Tuning a nanobody against a two-component response regulator

The target is a two-component response regulator from Erythrobacteraceae, possibly a single domain of it: MKPRILLLEDEPLILMDLELSAEDLGCEPVLATRVDDALDVLEKDHDIAVAVLDFTLPENCNCIPVARELERRAVPYLLHSGDLDRLREAIRSLDAPIIPKPANGRTVIERAIGLIQREPQPT

The starting binder is a nanobody: EVQLQASGGGFVQPGGSLRLSCAASGADLSGYPMGWFRQAPGKEREFVSAIRTGRRVRHYYADSVKGRFTISRDNSKNTVYLQMNSLRAEDTATYYCAWNAGSYSALEFDYWGQGTQVTVSS

Co-folded model of the target and the binder:
């Protein structure tokens, strides 16, 4: 069974890179471009094994609500963000790995796969 | 040598439609992402749309063109199309097609075609 990976990213080319990388690395990508969409996914899909969260989202939005829900469910995640200086305090409150933008989608997905506790691959 | 030929540009009134084509020659690029970008005078080149294949076909659009533009691909002709509907003056630009040839990032397009001009004006 392929691990399901939630990808929260609103930039189309970055999302394409992440999705393609996830598929190439044997994951089933589940895509969200907005916080509300990601939360809806988490409500309906209890098989999410790991998440990649873009912290820098369109104006007035960030990934914190999604991160808190993932934490509540004990689902590991990492942050993939480009505005680290502005977001430093909020990011510090989240105890998760951070991959600064830009980054190769394959590198991001490999790092996310390494967080999966069900087993660190493979089970 | 890989060559990309973009065509189908022209003059059109606001609300009109055009269909751009990008034909590739010199290699079979059917397994790689292709994209459309545009550049208006005095502005930076911007992403318009992309299509990839693989286990499933995916379509990507910039917010400014969602619902108006449709990207498609004919692998038997090694060609990608961009159907542009409900055109607006701000769509005026030189449109470039580009191809990712399996570089280390899907964000990097290795081959670029010559542009085709799209002009939307009353």
């Amino acid at each position: 069974m392929k691990p399901r990976i939630l990808l929260l990213e609103d930039e189309p080319l970055i999302l394409m890179d992440l999705e393609l990388s996830a598929e190439d690395l044997g994951c089933e990508p589940v895509l969200a471009t907005r916080v509300d969409d990601a939360l809806d996914v988490l409500e309906k899909d209890h098989d999410i094994a790991v998440a990649v969260l873009d912290f820098t989202l369109p104006e007035n939005c960030n990934c914190i609500p999604v991160a808190r829900e993932l934490e509540r469910r004990a689902v590991p995640y990492l942050l993939h963000s480009g505005d680290l200086d502005r977001l430093r305090e909020a990011i510090r409150s989240l105890d998760a790995p951070i991959i600064p933008k830009p980054a190769n989608g394959r590198t991001v997905i490999e790092r996310a796969i390494g967080l999966i506790q069900r087993e660190p691959q493979p089970t | 040598e890989v060559q990309l030929q973009a065509s189908g540009g022209g003059f059109v009134q606001p609300g009109g439609s055009l269909r751009l084509s990008c034909a590739a020659s010199g290699a079979d690029l059917s397994g790689y992402p292709m994209g459309w970008f545009r550049q208006a005078p005095g502005k930076e080149r911007e992403f318009v749309s992309a299509i990839r294949t693989g286990r499933r076909v995916r379509h990507y659009y910039a917010d400014s063109v969602k619902g108006r533009f449709t990207i498609s691909r004919d692998n038997s002709k090694n060609t990608v199309y961009l159907q542009m509907n409900s055109l607006r003056a701000e769509d005026t630009a030189t449109y470039y097609c580009a191809w990712n040839a399996g570089s280390y990032s899907a964000l990097e397009f290795d081959y670029w075609g010559q542009g085709t001009q799209v002009t939307v004006s009353s």

The site centres on a helical stretch of the target, where nonpolar Pro12, Leu13, Ile14, Met16 and Leu20 lie beside acidic Asp17, Glu19 and Glu23. Target Glu28, on a strand, and Asn104, in a loop, extend it. The nanobody meets this surface with its framework and its three variable loops, CDR1, CDR2 and CDR3.

Numbering runs sequentially along each chain, following no antibody scheme. All structures and outcomes here come from computation, not measurement. Each candidate is made from, and compared with, the best design so far, called the template.

1. Arg52Trp, in CDR2, is predicted to impair binding. The arginine lies against target Met16 and Leu20 and forms salt bridges with Glu19 and Glu23. The candidate cannot be placed reliably, but a likely reason is that tryptophan offers nonpolar surface without the charge that pairs with those glutamates.

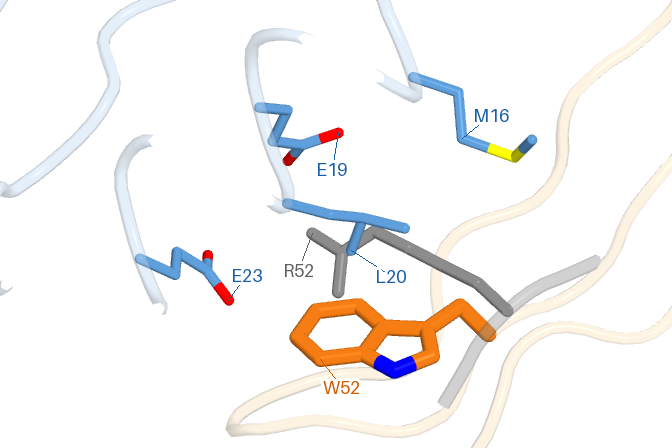
Arg52Trp, with the old side chain gray, the new one orange, and target Met16, Glu19, Leu20 and Glu23 blue. Each close-up shows one of several predicted models, with close polar atoms joined by dashes; the text follows the consensus of the predictions, so the two can differ.

2. Arg58His, also in CDR2, ranks lower. Arg58 rests against target Glu19 and pairs with its charge. Histidine is shorter and mostly neutral, so it probably cannot keep that salt bridge, although its modelled position is too uncertain to confirm this.

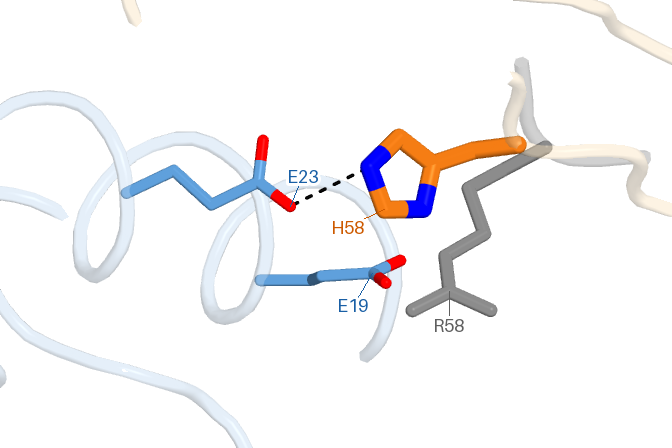
Arg58His beside target Glu19 and Glu23.

3. Ser105Tyr, in CDR3, gives a poorer predicted binder. The serine only grazes target Asp17 and Asn104. A large ring may not fit here, but with no dependable structure for the candidate, the contacts leave the cause open.

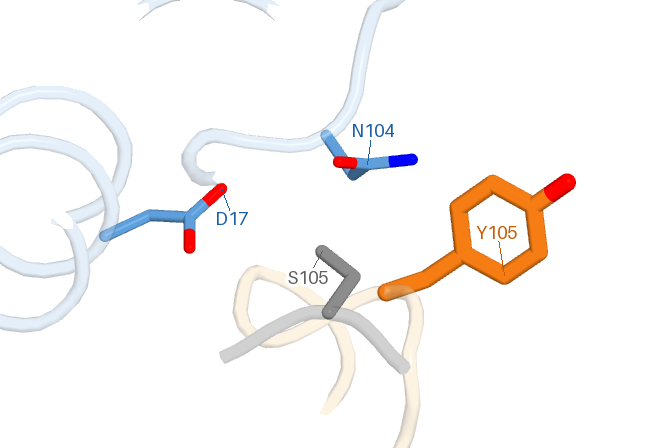
Ser105Tyr near target Asp17 and Asn104.

4. Pro33Ser/Arg55Gly/Leu107Lys ranks worse. In the template, CDR1 Pro33 touches target Met16, CDR2 Arg55 sits near the like charge of target Lys2, and CDR3 Leu107 nestles against target Leu13, Ile14 and Asp17. Placing lysine in that largely nonpolar spot could be costly, but no trustworthy complex emerges and the mutations cannot be judged separately.

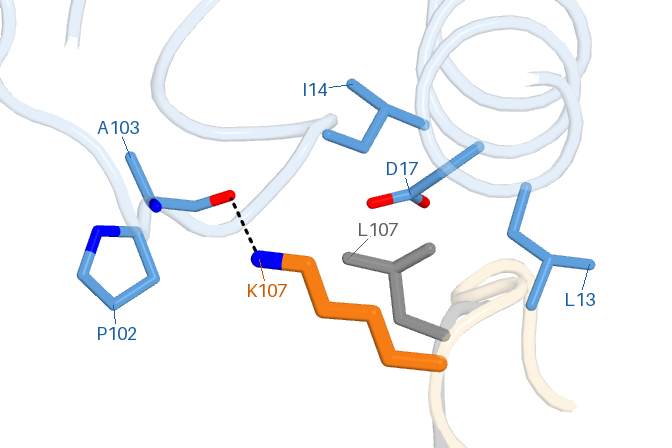
Leu107Lys with target Leu13, Ile14, Asp17, Pro102 and Ala103.

5. Tyr104Trp, in CDR3, is predicted to diminish binding sharply. Binder Tyr104 makes a backbone hydrogen bond with target Asn104. The bulkier indole might force the loop out of position, though this is conjecture, since the candidate has no well-defined placement.

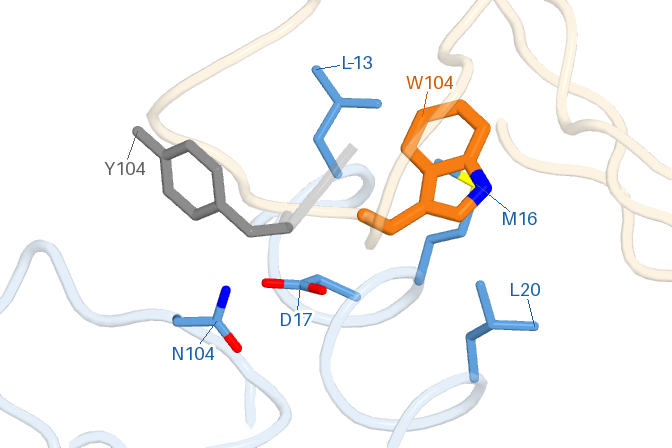
Tyr104Trp laid onto the template's pose, with target Leu13, Met16, Asp17, Leu20 and Asn104.

6. Phe109Trp, in CDR3, is predicted to improve binding. Phenylalanine contacts target Leu13, whereas tryptophan spans both Leu13 and Met16, and binder Ala106 now reaches Met16 too. The broader ring presumably buries more of the helix's hydrophobic face. This candidate becomes the template.

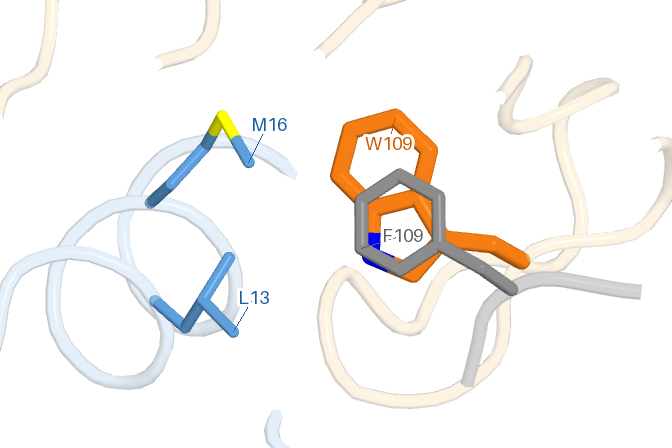
Phe109Trp against target Leu13 and Met16.

7. Pro33Gly/Arg55Gly/Tyr104Phe is a poorer predicted binder. Gly33 hardly reaches target Met16, and binder Ala50 loses its packing there as well. Gly55 gives up the salt bridge that Arg55 makes with target Glu28 in this template, while binder position 104 only brushes the target with either ring. Uncovering Met16 is a plausible cause, but no mutation is isolated.

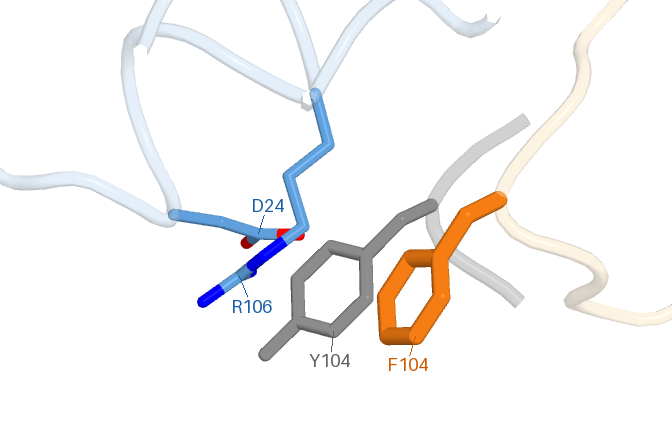
Tyr104Phe with target Asp24 and Arg106.

8. Arg55Leu ranks about the same, so the template stays. Leucine makes no lasting contact with the target. Both the attraction to target Glu28 and the repulsion from target Lys2 disappear, and the two effects may cancel.

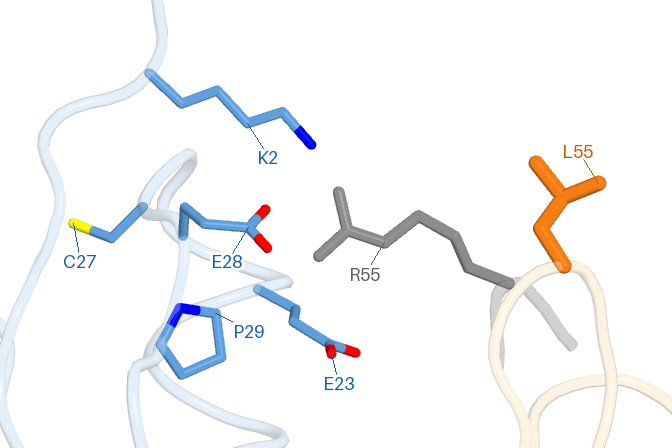
Arg55Leu near target Lys2, Glu23, Cys27, Glu28 and Pro29.

9. Arg55Glu leaves predicted binding essentially unchanged and is not kept. The bridge to target Glu28 goes, and glutamate finds no stable partner, not even target Lys2. Tolerance of a charge reversal suggests that position 55 contributes little in this template.

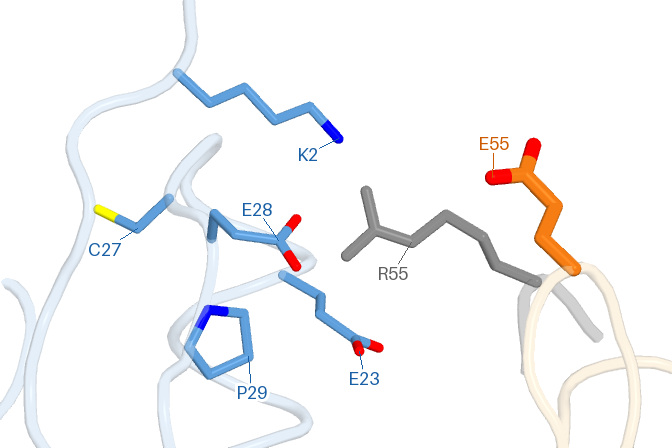
Arg55Glu near target Lys2, Glu23, Cys27, Glu28 and Pro29.

10. Arg56Phe, in CDR2, ranks roughly level with the template, which stays. The arginine's salt bridge to target Glu28 is lost, and the ring puts nothing steady in its place. Salt bridges exposed to water often add little net stability, which may be the case here.

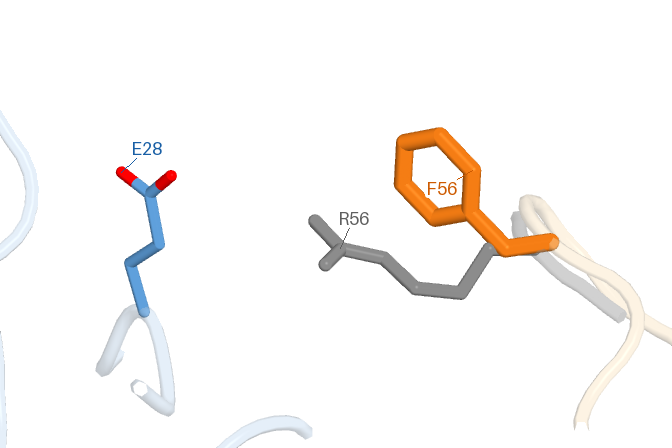
Arg56Phe beside target Glu28.

11. Arg58Asn is predicted to diminish binding. In this template Arg58 lies along target Glu19 and Leu31 and forms a salt bridge with the glutamate, which asparagine scarcely touches. Together with Arg58His, this suggests a need for both reach and positive charge.

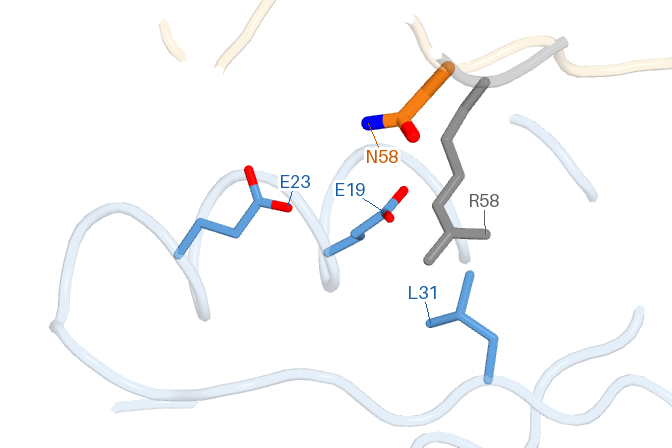
Arg58Asn with target Glu19, Glu23 and Leu31.

12. Ala50Asp, in CDR2, ranks far lower. The alanine's methyl group sits against target Met16. The candidate's binding geometry is unresolved, but burying a carboxylate beside methionine would strip away its water without supplying a countercharge, a likely source of the penalty.

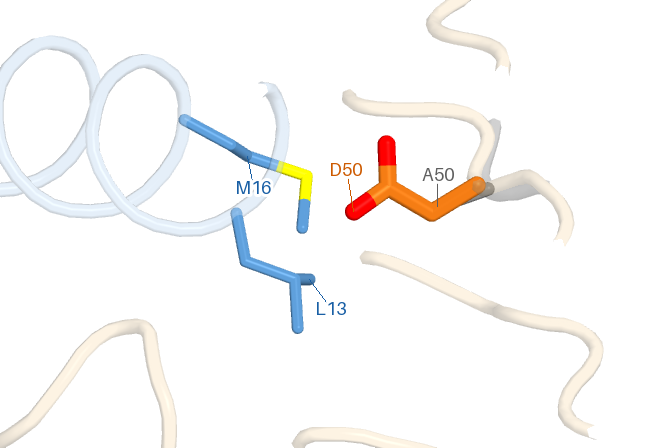
Ala50Asp laid onto the template's pose, with target Leu13 and Met16.

13. Pro33Glu/Arg56Gly/Arg58His is a much poorer predicted binder. It puts an acid where proline meets target Met16 and removes the arginines that pair with target Glu28 and Glu19. No reliable arrangement is found. The shift toward negative charge probably suits this acidic site badly, though each mutation's share is unknown.

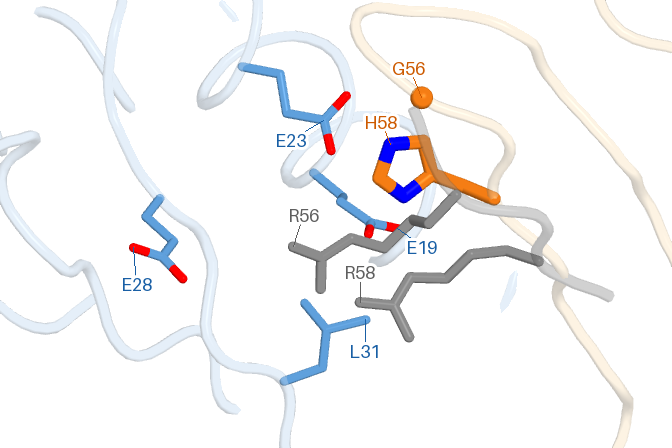
Arg58His and Arg56Gly with target Glu19, Glu23, Glu28 and Leu31.

14. Ala106Ile, in CDR3, is predicted to impair binding. Isoleucine keeps alanine's packing against target Met16 and Asp17 and adds Leu13, but the backbone hydrogen bond to Asp17 is lost. Branching close to the main chain may shift the loop, costing more than the added contact returns.

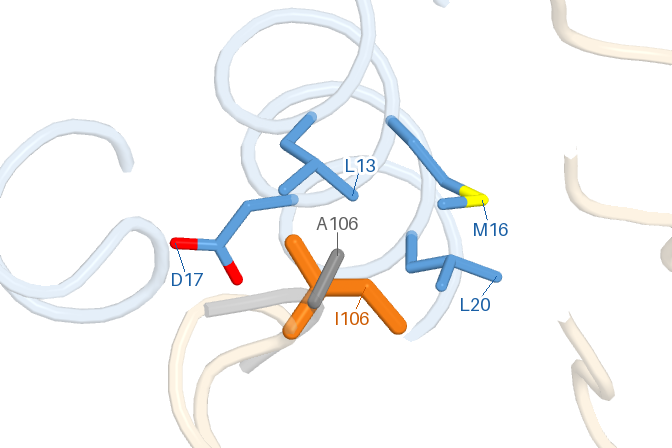
Ala106Ile with target Leu13, Met16, Asp17 and Leu20.

15. Arg58Lys/Tyr104Lys/Ala106Tyr ranks higher. Lys58 preserves the salt bridge to target Glu19 while losing Leu31, and Lys104 only skims target Asn104. Tyr106 retains the backbone bond to target Asp17, trades Met16 for Leu20, and adds a hydrogen bond to Asp24. Binder Ala50 also loses its packing against Met16. The tyrosine's reach is an attractive explanation, but it is not tested alone. All three mutations enter the template.

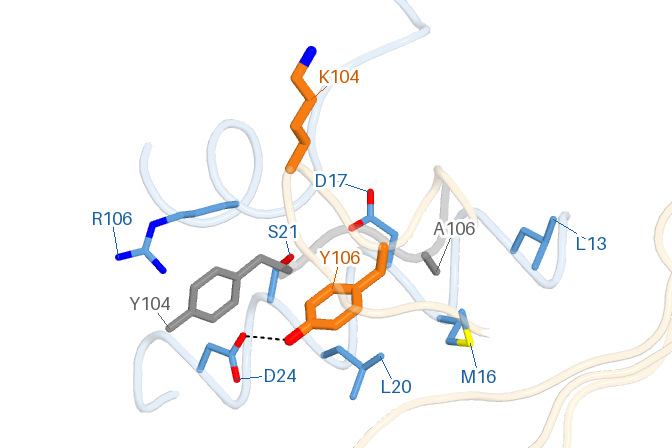
Ala106Tyr and Tyr104Lys with target Leu13, Met16, Asp17, Leu20, Ser21, Asp24 and Arg106.

16. Tyr106His ranks worse. Histidine keeps the backbone bond and the packing against target Asp17 and Leu20, and even adds a hydrogen bond to Asp17, but the link to Asp24 is gone. This supports the inference that tyrosine's longer reach to Asp24 matters.

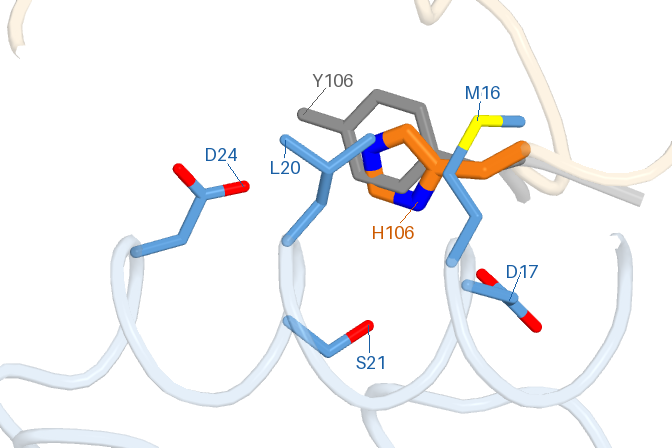
Tyr106His with target Met16, Asp17, Leu20, Ser21 and Asp24.

17. Met34Thr, in CDR1, is predicted to boost binding and is kept. Neither side chain holds a contact with the target, so the effect appears indirect, perhaps a resettling of the loops. Binder Pro33 gains packing against target Leu20, while binder Arg55 and Lys58 gain salt bridges to Asp24 and Glu23, respectively. Arg55 also escapes target Lys2, and binder Leu107 loses touch with Ile14.

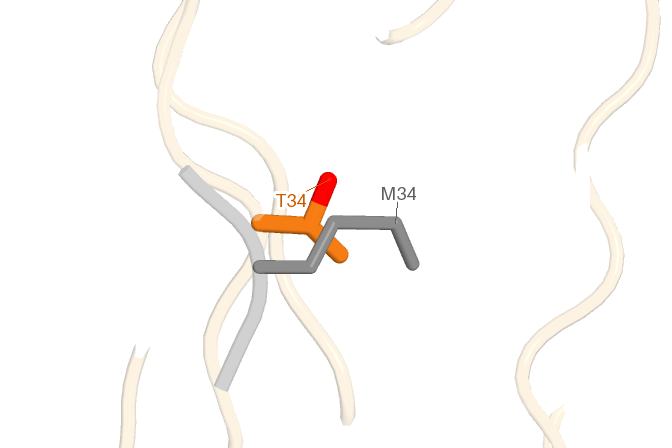
Met34Thr, with no target residue near enough to be drawn.

The best design overall is candidate 17, which carries Met34Thr/Arg58Lys/Tyr104Lys/Ala106Tyr/Phe109Trp. It ranks far higher than the start, and its interface is predicted with confidence.

Its sequence is: EVQLQASGGGFVQPGGSLRLSCAASGADLSGYPTGWFRQAPGKEREFVSAIRTGRRVKHYYADSVKGRFTISRDNSKNTVYLQMNSLRAEDTATYYCAWNAGSKSYLEWDYWGQGTQVTVSS

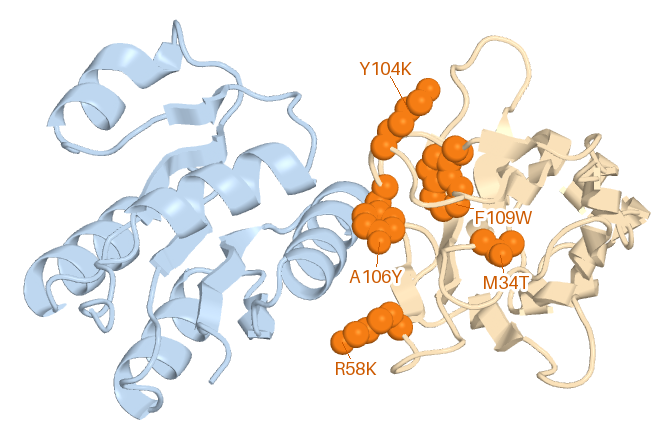
The final complex, with the target pale blue, the binder pale orange, and side chains that differ from the start as orange spheres.

For this target, the predictions favor a binder that covers the helix's nonpolar face and meets the neighbouring acids with positive charges and hydrogen bonds. The cover comes from binder Pro33, Leu107 and Trp109, with framework Phe47 and Tyr60, spread over target Pro12, Leu13, Met16 and Leu20. A broad aromatic ring is preferred at 109. At binder position 106 the favored residue is tyrosine, which keeps the backbone bond to target Asp17, lies on Leu20 and reaches Asp24.

Binder positions 52 and 58 appear to need long, positive side chains facing target Glu19 and Glu23: arginine at 52, and arginine or lysine at 58. Positions 55 and 56 also form salt bridges in the final model, but each tolerates replacement in an earlier template. Away from direct contact, threonine is favored over methionine at 34.

The predictions argue against an acid at binder position 50, shorter neutral residues at 58, tryptophan at 52 or 104, tyrosine at 105, and isoleucine or histidine at 106. Added bulk seems to help only where it extends contact while sparing the main polar interactions.